Designing a minibinder against a Roseivirga DUF3347 protein

The target is a DUF3347 domain-containing protein from Roseivirga, possibly just one domain of it.

Target sequence: MKTLAIMLLAALSWGSLLAQTTSEVFGQYVGLKNSLVDGDAKKSSVSASALLKSFETMTVVDDQKSRVSTIMVSLGKIKEEKKLEAQRAEFAKLSESFWQYLQGDQSFKEAHYYIYCPMKKWYWVSESNTIRNPFYGKQMLSCGKVELTGNN

Starting minibinder: QDVEELFIEAERVFREILEALRSLGLDNPEAREFARALKMAFRSFIRQQREELAEANDEEDEEDIREDMREFIRDLRKAFRDFMRDERRRAAQ

Predicted complex (target, then binder):
Amino acid sequence: MKTLAIMLLAALSWGSLLAQTTSEVFGQYVGLKNSLVDGDAKKSSVSASALLKSFETMTVVDDQKSRVSTIMVSLGKIKEEKKLEAQRAEFAKLSESFWQYLQGDQSFKEAHYYIYCPMKKWYWVSESNTIRNPFYGKQMLSCGKVELTGNN
Amino acid sequence: QDVEELFIEAERVFREILEALRSLGLDNPEAREFARALKMAFRSFIRQQREELAEANDEEDEEDIREDMREFIRDLRKAFRDFMRDERRRAAQ
């Protein structure tokens, strides 16, 4: 009885942790996105470091390992990069893998959008269908169009 | 510099880029998509700056607007240079 109850509570904790972990890294990704919208290279480096640590501690299922590995490489580069323009280029690479990562987690239910910047030919992920471009900052804030919507 | 001079310069750069994009031909879908995005970004940014200027209370507010305008003009030029470089590389393939 007690051993079975402990195992059931542990299973519920694992399921809850995995759902919260994807939601947490989505929120951290949005924070990184917003620091690039603001043109703040130091904040972007700090945000990338925090998100990298979250992925480093995550339990990753086999079909997500390649996506997570690519995400972590890009985050490491953003963390170390001092030039905003280079951070934005790595963020574009990160964003393609991050979109695929979100699509691969059927338990992730938050609304999310895959947005295209025609001027850079780059994509990003957003929590909103409001366009706030992270590649150009506030001067070209509205450059983009929603290409795909996710709401598993 | 005068904030109105920066508005005039931004419009001039915008129009020059649009004219250059038209010279790529009417059937260039990449140039059309770039021009559409550029028009939307320009209109949105100029509207935002006009609203901020109308609400500006002191010289520090106006200097912030001037800095944003200068950065926007640099971004327009860079985006166009990058686009044209990519188009030349694609055409050479």

Nothing here rests on experiment: the structures and binding outcomes are all predictions.

Mutant 1. The E30L/F45L variant shows essentially unchanged predicted binding relative to the starting design, our initial reference. Binder Glu30, on helix 2, forms a salt bridge with target Lys121, which the uncharged leucine only grazes. Further along that helix, Leu45 rests against target Gln139 as Phe45 does. Elsewhere, binder Asp75 picks up target Tyr136, while binder Ala37 loses target Met119. The salt bridge seems dispensable here, and a smaller hydrophobe seems adequate at 45, though the effects could be cancelling. The reference stays.

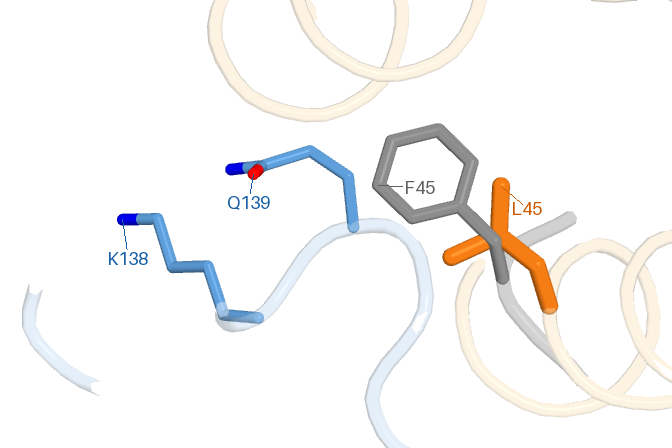
F45L beside target Lys138 and Gln139, with the old side chain in gray, the new one in orange and target residues in blue. These views use one predicted model apiece and draw its polar contacts as dashes; a bond that most other predictions lack is treated as absent in the text.

Mutant 2. The predicted consequence of E30L, F34L and D82S is weakened binding. The mutant has no reliable modelled placement on the target, so we can only reason from what it gives up. Binder Phe34 lies against target Met119, a favorable pairing of ring and sulfur, and binder Asp82, on helix 3, forms a salt bridge with target Lys120. Leucine lacks the ring and serine lacks the charge. Since E30L is tolerated in mutant 1, these two are the likelier culprits. None of the replacements is kept.

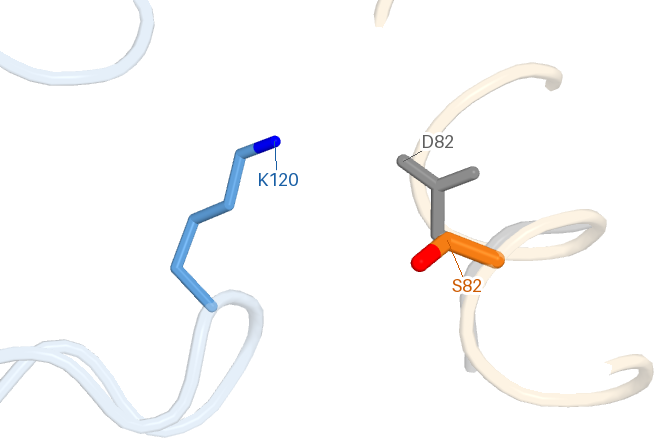
D82S near target Lys120, with the mutant superimposed on the reference pose.

Mutant 3. With S44Y, F72I and D82E, predicted affinity is compromised, and the binding geometry is uncertain. In the reference, binder Ser44 hydrogen-bonds to target Ser142, Phe72 lies against target Gln139 and Met140, and Asp82 pairs with target Lys120. Tyrosine may be too bulky for the first job, isoleucine may not cover the same surface as a flat ring, and glutamate keeps the charge but changes its reach. Any of these could be responsible, and the reference is retained.

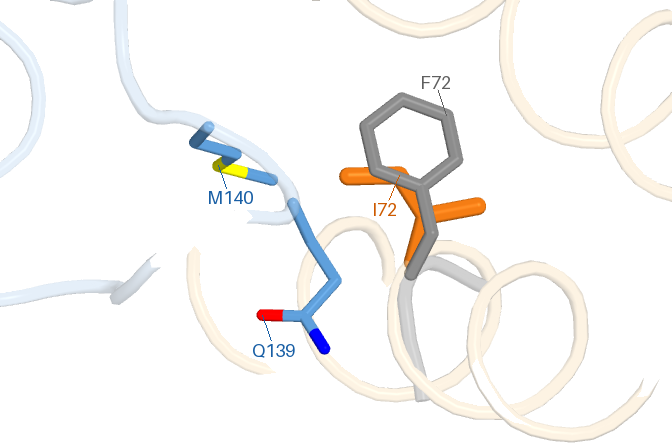
F72I near target Gln139 and Met140, with the mutant superimposed on the reference pose.

Mutant 4. As a result of E30R, Q48K and D75E, predicted affinity decreases. Arginine puts a positive charge where the binder's Glu30 pairs with target Lys121. Binder Gln48 has no stable contact to lose, but lysine adds further positive charge against a lysine-rich site. Binder Asp75 only skims target Tyr136, Gln139 and Met140, and glutamate keeps an acid by that largely uncharged patch. Repulsion is a plausible explanation, but there is no trustworthy pose to check it against. The reference stands.

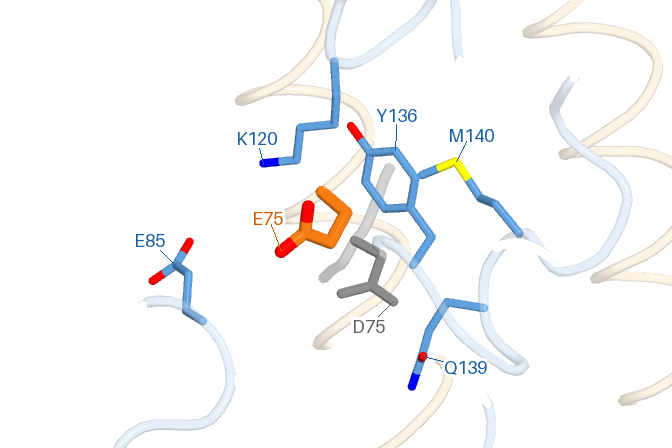
D75E with target Glu85, Lys120, Tyr136, Gln139 and Met140.

Mutant 5. The pair L76I/A79K is predicted to weaken affinity for the target, and it yields no dependable docking arrangement. Both positions are on binder helix 3, where Leu76 touches target Met140 and Ala79 sits against target Tyr136. Isoleucine is a conservative swap, whereas lysine puts a long, charged chain in a spot occupied by a methyl group. I would suspect crowding at 79, although the pair does not isolate it. Both are dropped.

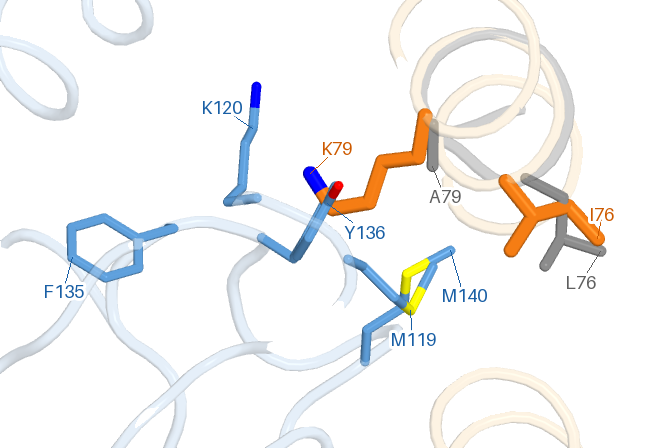
A79K and L76I near target Met119, Lys120, Tyr136 and Met140, with the mutant superimposed on the reference pose.

Mutant 6. The E33D/A41N/D75L variant shows greatly improved predicted binding. Binder Asp33 keeps the contact that Glu33 makes with target Pro118 and adds a salt bridge to target Lys145. At binder position 41, alanine simply touches target Met140. Asparagine does that too, while hydrogen-bonding to the backbone of target Gln139 and Ser142 and to the Ser142 side chain. An amide can both donate and accept hydrogen bonds, which suits the exposed backbone of a loop.

On helix 3, Leu75 settles against target Tyr136 and Gln139, offering a nonpolar surface where aspartate hardly makes contact. Binder Asp68 also gains a backbone hydrogen bond with target Gln139. Each replacement has a plausible contribution, so the credit is shared. All three carry forward in the new reference.

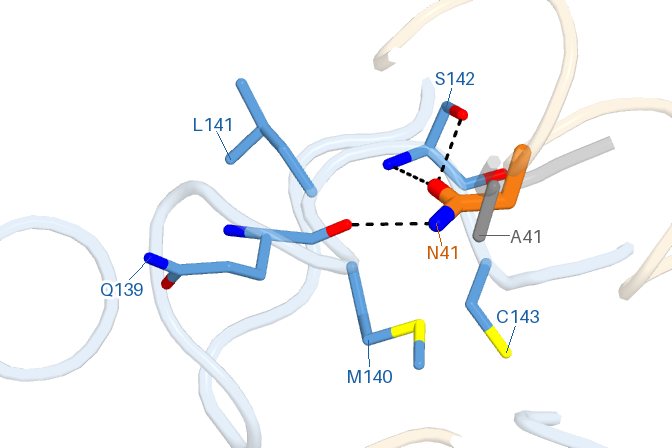
A41N with target Gln139, Met140, Leu141, Ser142 and Cys143.

Mutant 7. The expected consequence of L76I and F83M is strengthened binding. Binder Ile76 stays against target Met140, as leucine does. Binder Phe83 leans on target Lys121 in the reference, while methionine has no lasting target contact. Binder Asn41 shifts, gaining contact with target Cys143 and losing its hydrogen bond to the Gln139 backbone. These changes do not obviously explain the gain, though they show that isoleucine can fit at 76, which adds to the suspicion on A79K in mutant 5. This mutant becomes the reference.

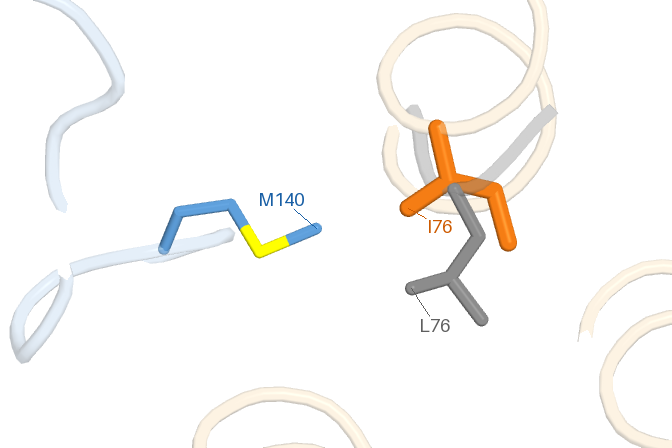
L76I beside target Met140.

Mutant 8. For S44E with R81E, predicted affinity is improved. In the current reference, binder Ser44 no longer holds a stable target contact, and the longer glutamate restores a hydrogen bond to target Ser142. Binder position 81 makes no persistent contact as either arginine or glutamate. The hydrogen bond is the visible gain, but both replacements also make the binder more negative, which may suit the lysines around the site. Both join the reference.

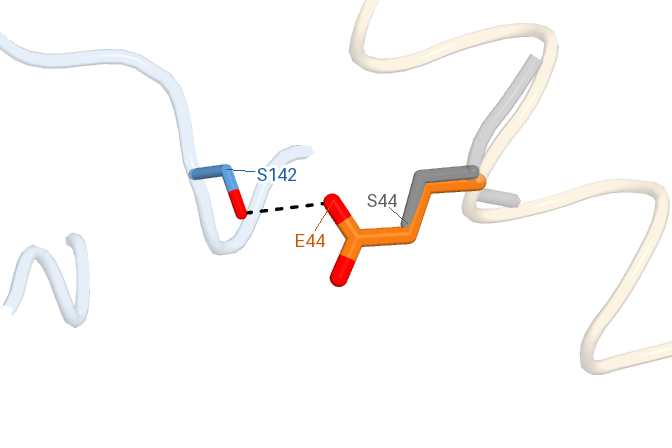
S44E beside target Ser142.

Mutant 9. As a result of A20T and E30K, computed affinity decreases. Binder position 20, on helix 1, stays clear of the target with either residue. Lys30 loses the salt bridge to target Lys121 and scarcely reaches it, as one would expect of like charges. Binder Met40 and Asn41 also lose their packing against target Ser142, although binder Ala37 gains target Pro118. Charge reversal is the more evident suspect, but threonine could also disturb helix 1. The reference is unchanged.

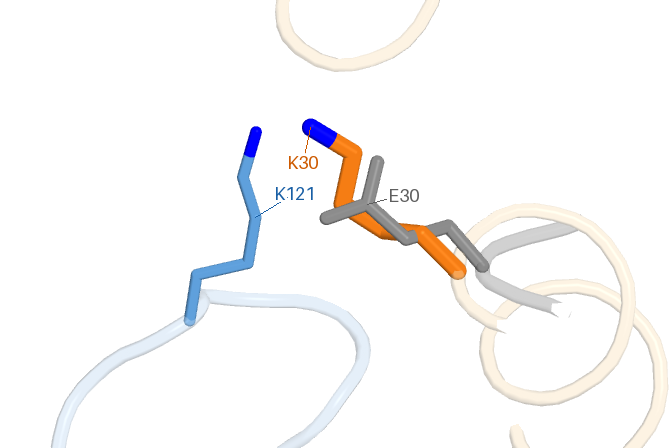
E30K near target Lys121.

Mutant 10. The combination E30Y/E71R/D86T is expected to weaken affinity. Binder Tyr30 rests on target Met119 and Lys121 and hydrogen-bonds to the Met119 backbone, while Arg71 touches target Gln139 as Glu71 does. However, binder Glu30 and Asp86 both form salt bridges with target Lys121 in the reference, and Thr86 makes no stable contact, so that lysine loses its acidic partners. Binder Asn41 also loses its hydrogen bond to the target's Ser142 backbone. New contacts along helix 3, including a bridge from binder Lys78 to target Glu85, apparently do not compensate. Nothing is carried forward.

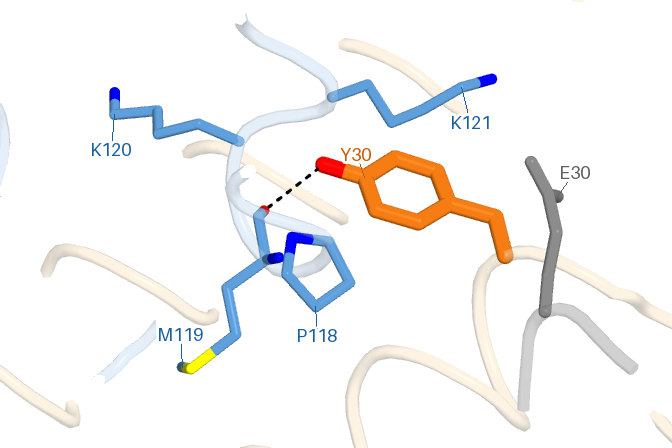
E30Y with target Pro118, Met119, Lys120 and Lys121.

Mutant 11. The L21I/L24D/N57Q variant shows about the same predicted binding as the reference. Binder positions 21 and 24 are on helix 1 and position 57 is in a loop, and none engages the target before or after. That probably explains why even a leucine-to-aspartate swap passes, although it says little about the binder's own stability. We keep the reference.

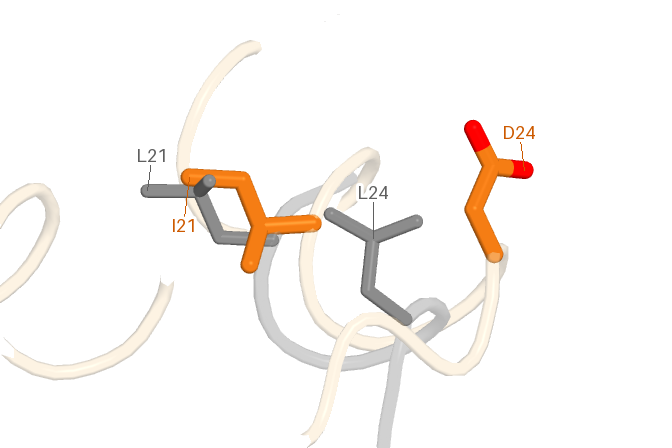
L21I and L24D, with no target residue near enough to be drawn.

Mutant 12. The predicted consequence of N41L, F72H and R74A is severely weakened binding, with no credible pose. In the reference, binder Asn41 nestles against target Met140, Ser142 and Cys143 and hydrogen-bonds to the backbone of the latter two. Leucine is similar in size but cannot make those bonds. Histidine puts a smaller, more polar ring where binder Phe72 meets target Gln139 and Met140, and alanine removes binder Arg74's salt bridge to target Glu85. With all three disturbed, the blame cannot be divided. The mutant is discarded.

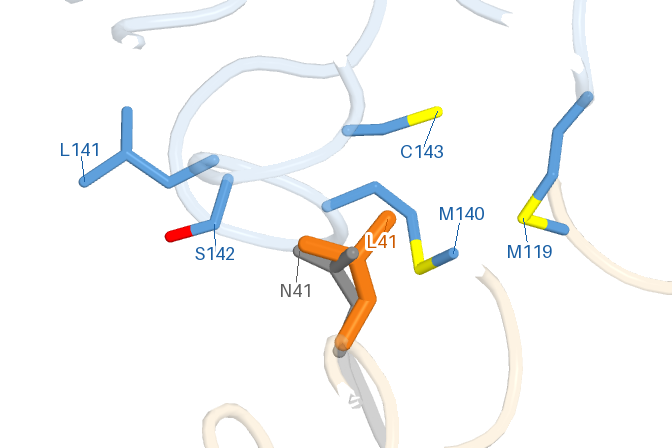
N41L near target Met119, Met140, Ser142 and Cys143, with the mutant superimposed on the reference pose.

Mutant 13. With E71R, F72M and D86H, modelled affinity is compromised. Binder Arg71 still touches target Gln139, and Met72 still touches target Gln139 and Met140. Binder His86, however, only brushes target Lys121, where aspartate makes a salt bridge. Binder Met40 and Glu44 also lose their hold on target Ser142. As in mutant 10, losing the acids at 71 and 86 accompanies a decline, so charge may matter, though neither position is tested alone. The reference stays.

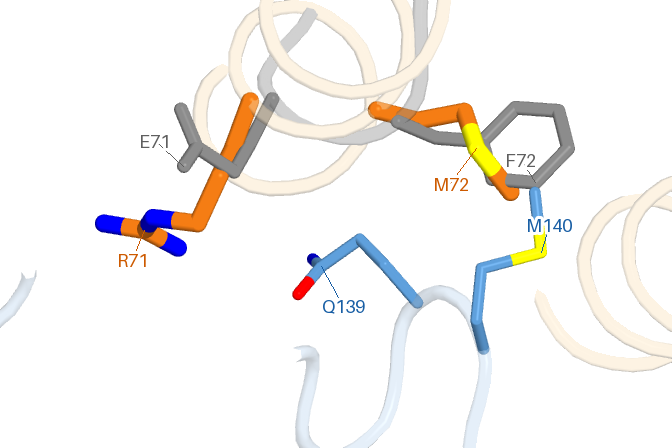
F72M and E71R with target Gln139 and Met140.

Mutant 14. As a result of K78L and A79N, predicted affinity decreases sharply. Leu78 leaves the interface, removing the close approach of binder Lys78 to target Lys120. Binder Asn79 presses against target Met119 and Tyr136 and hydrogen-bonds to the tyrosine, whereas alanine now only grazes them. On the other side of the ledger, binder Arg36 ends up near the like-charged target Lys145, and binder Met40 loses target Ser142. The contacts do not readily explain so large a drop. Mutant 5 also enlarges position 79, so space there may be tight. Neither replacement is kept.

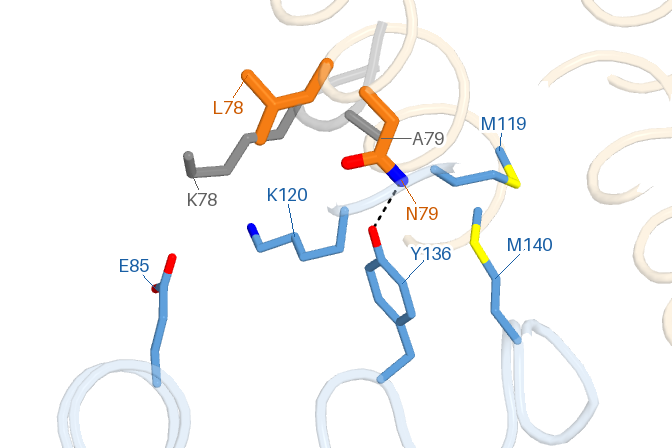
A79N and K78L with target Glu85, Met119, Lys120, Tyr136 and Met140.

Mutant 15. The pair N41S/R74N is predicted to weaken affinity greatly. Binder Ser41 touches only target Met140, and seems too short to make asparagine's hydrogen bonds to the Ser142 and Cys143 backbone. Binder Asn74 loses arginine's salt bridge to target Glu85. A new hydrogen bond from binder Glu71 to target Gln139 and some extra packing do not make up the difference. Positions 41 and 74 change together here and in mutant 12, so one or both likely matter a great deal. The reference is retained.

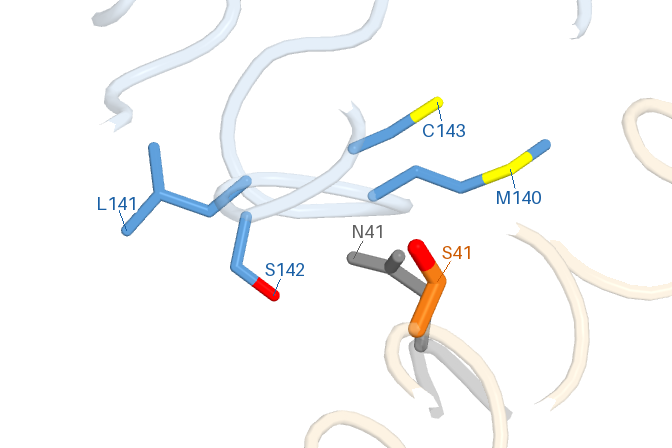
N41S with target Met140, Leu141, Ser142 and Cys143.

Mutant 16. The E30V/F45E variant shows greatly reduced predicted binding. Binder Val30 gives up the salt bridge to target Lys121, although binder Glu87 forms one instead. Binder Phe45 lies against target Lys138 and Gln139, while glutamate hardly reaches Gln139 and makes no bridge to the lysine. Packing is also lost along helix 2, at binder Asp33, Leu38 and Met40. Since mutant 1 tolerates leucine at both 30 and 45, the loss of a hydrophobe at 45 is the likelier cause, though valine is also a poorer helix former. These replacements are dropped.

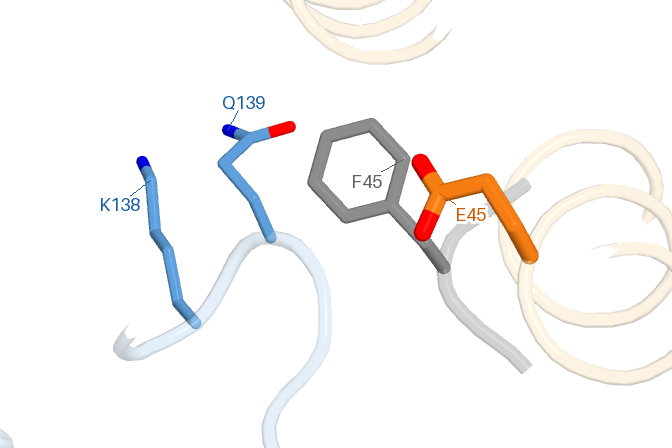
F45E near target Lys138 and Gln139.

The best design overall is mutant 8, carrying E33D, A41N, S44E, D75L, L76I, R81E and F83M. It is predicted to bind far better than the starting design, and its interface is modelled with confidence.

Final minibinder: QDVEELFIEAERVFREILEALRSLGLDNPEARDFARALKMNFREFIRQQREELAEANDEEDEEDIREDMREFIRLIRKAFEDMMRDERRRAAQ

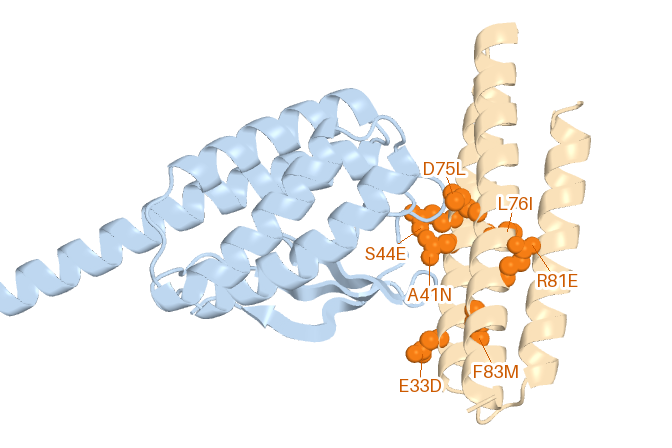
The final complex, with the target in pale blue, the binder in pale orange and side chains that differ from the start as orange spheres.

So what does this target want? The predictions favor a binder that grips the target loop from Tyr136 to Cys143 with helices 2 and 3. That means asparagine at binder position 41 to hydrogen-bond to the loop backbone, and glutamate at 44 to reach target Ser142. Around these, they favor hydrophobes: Phe45, Phe72, Leu75 and Ile76 against target Tyr136 and Lys138 to Met140, and Phe34, Ala37 and Leu38 against target Met119.

They also favor complementary charges, with binder Glu30 and Asp86 facing target Lys121, Asp33 facing target Lys145, Asp68 facing target Lys138, and Arg74 facing target Glu85. Things to avoid are positive charge at 30, an acid at 45, larger polar residues at 79, and giving up Asn41 and Arg74 together. Every mutant combines replacements, so these preferences are inferences about individual positions rather than isolated effects.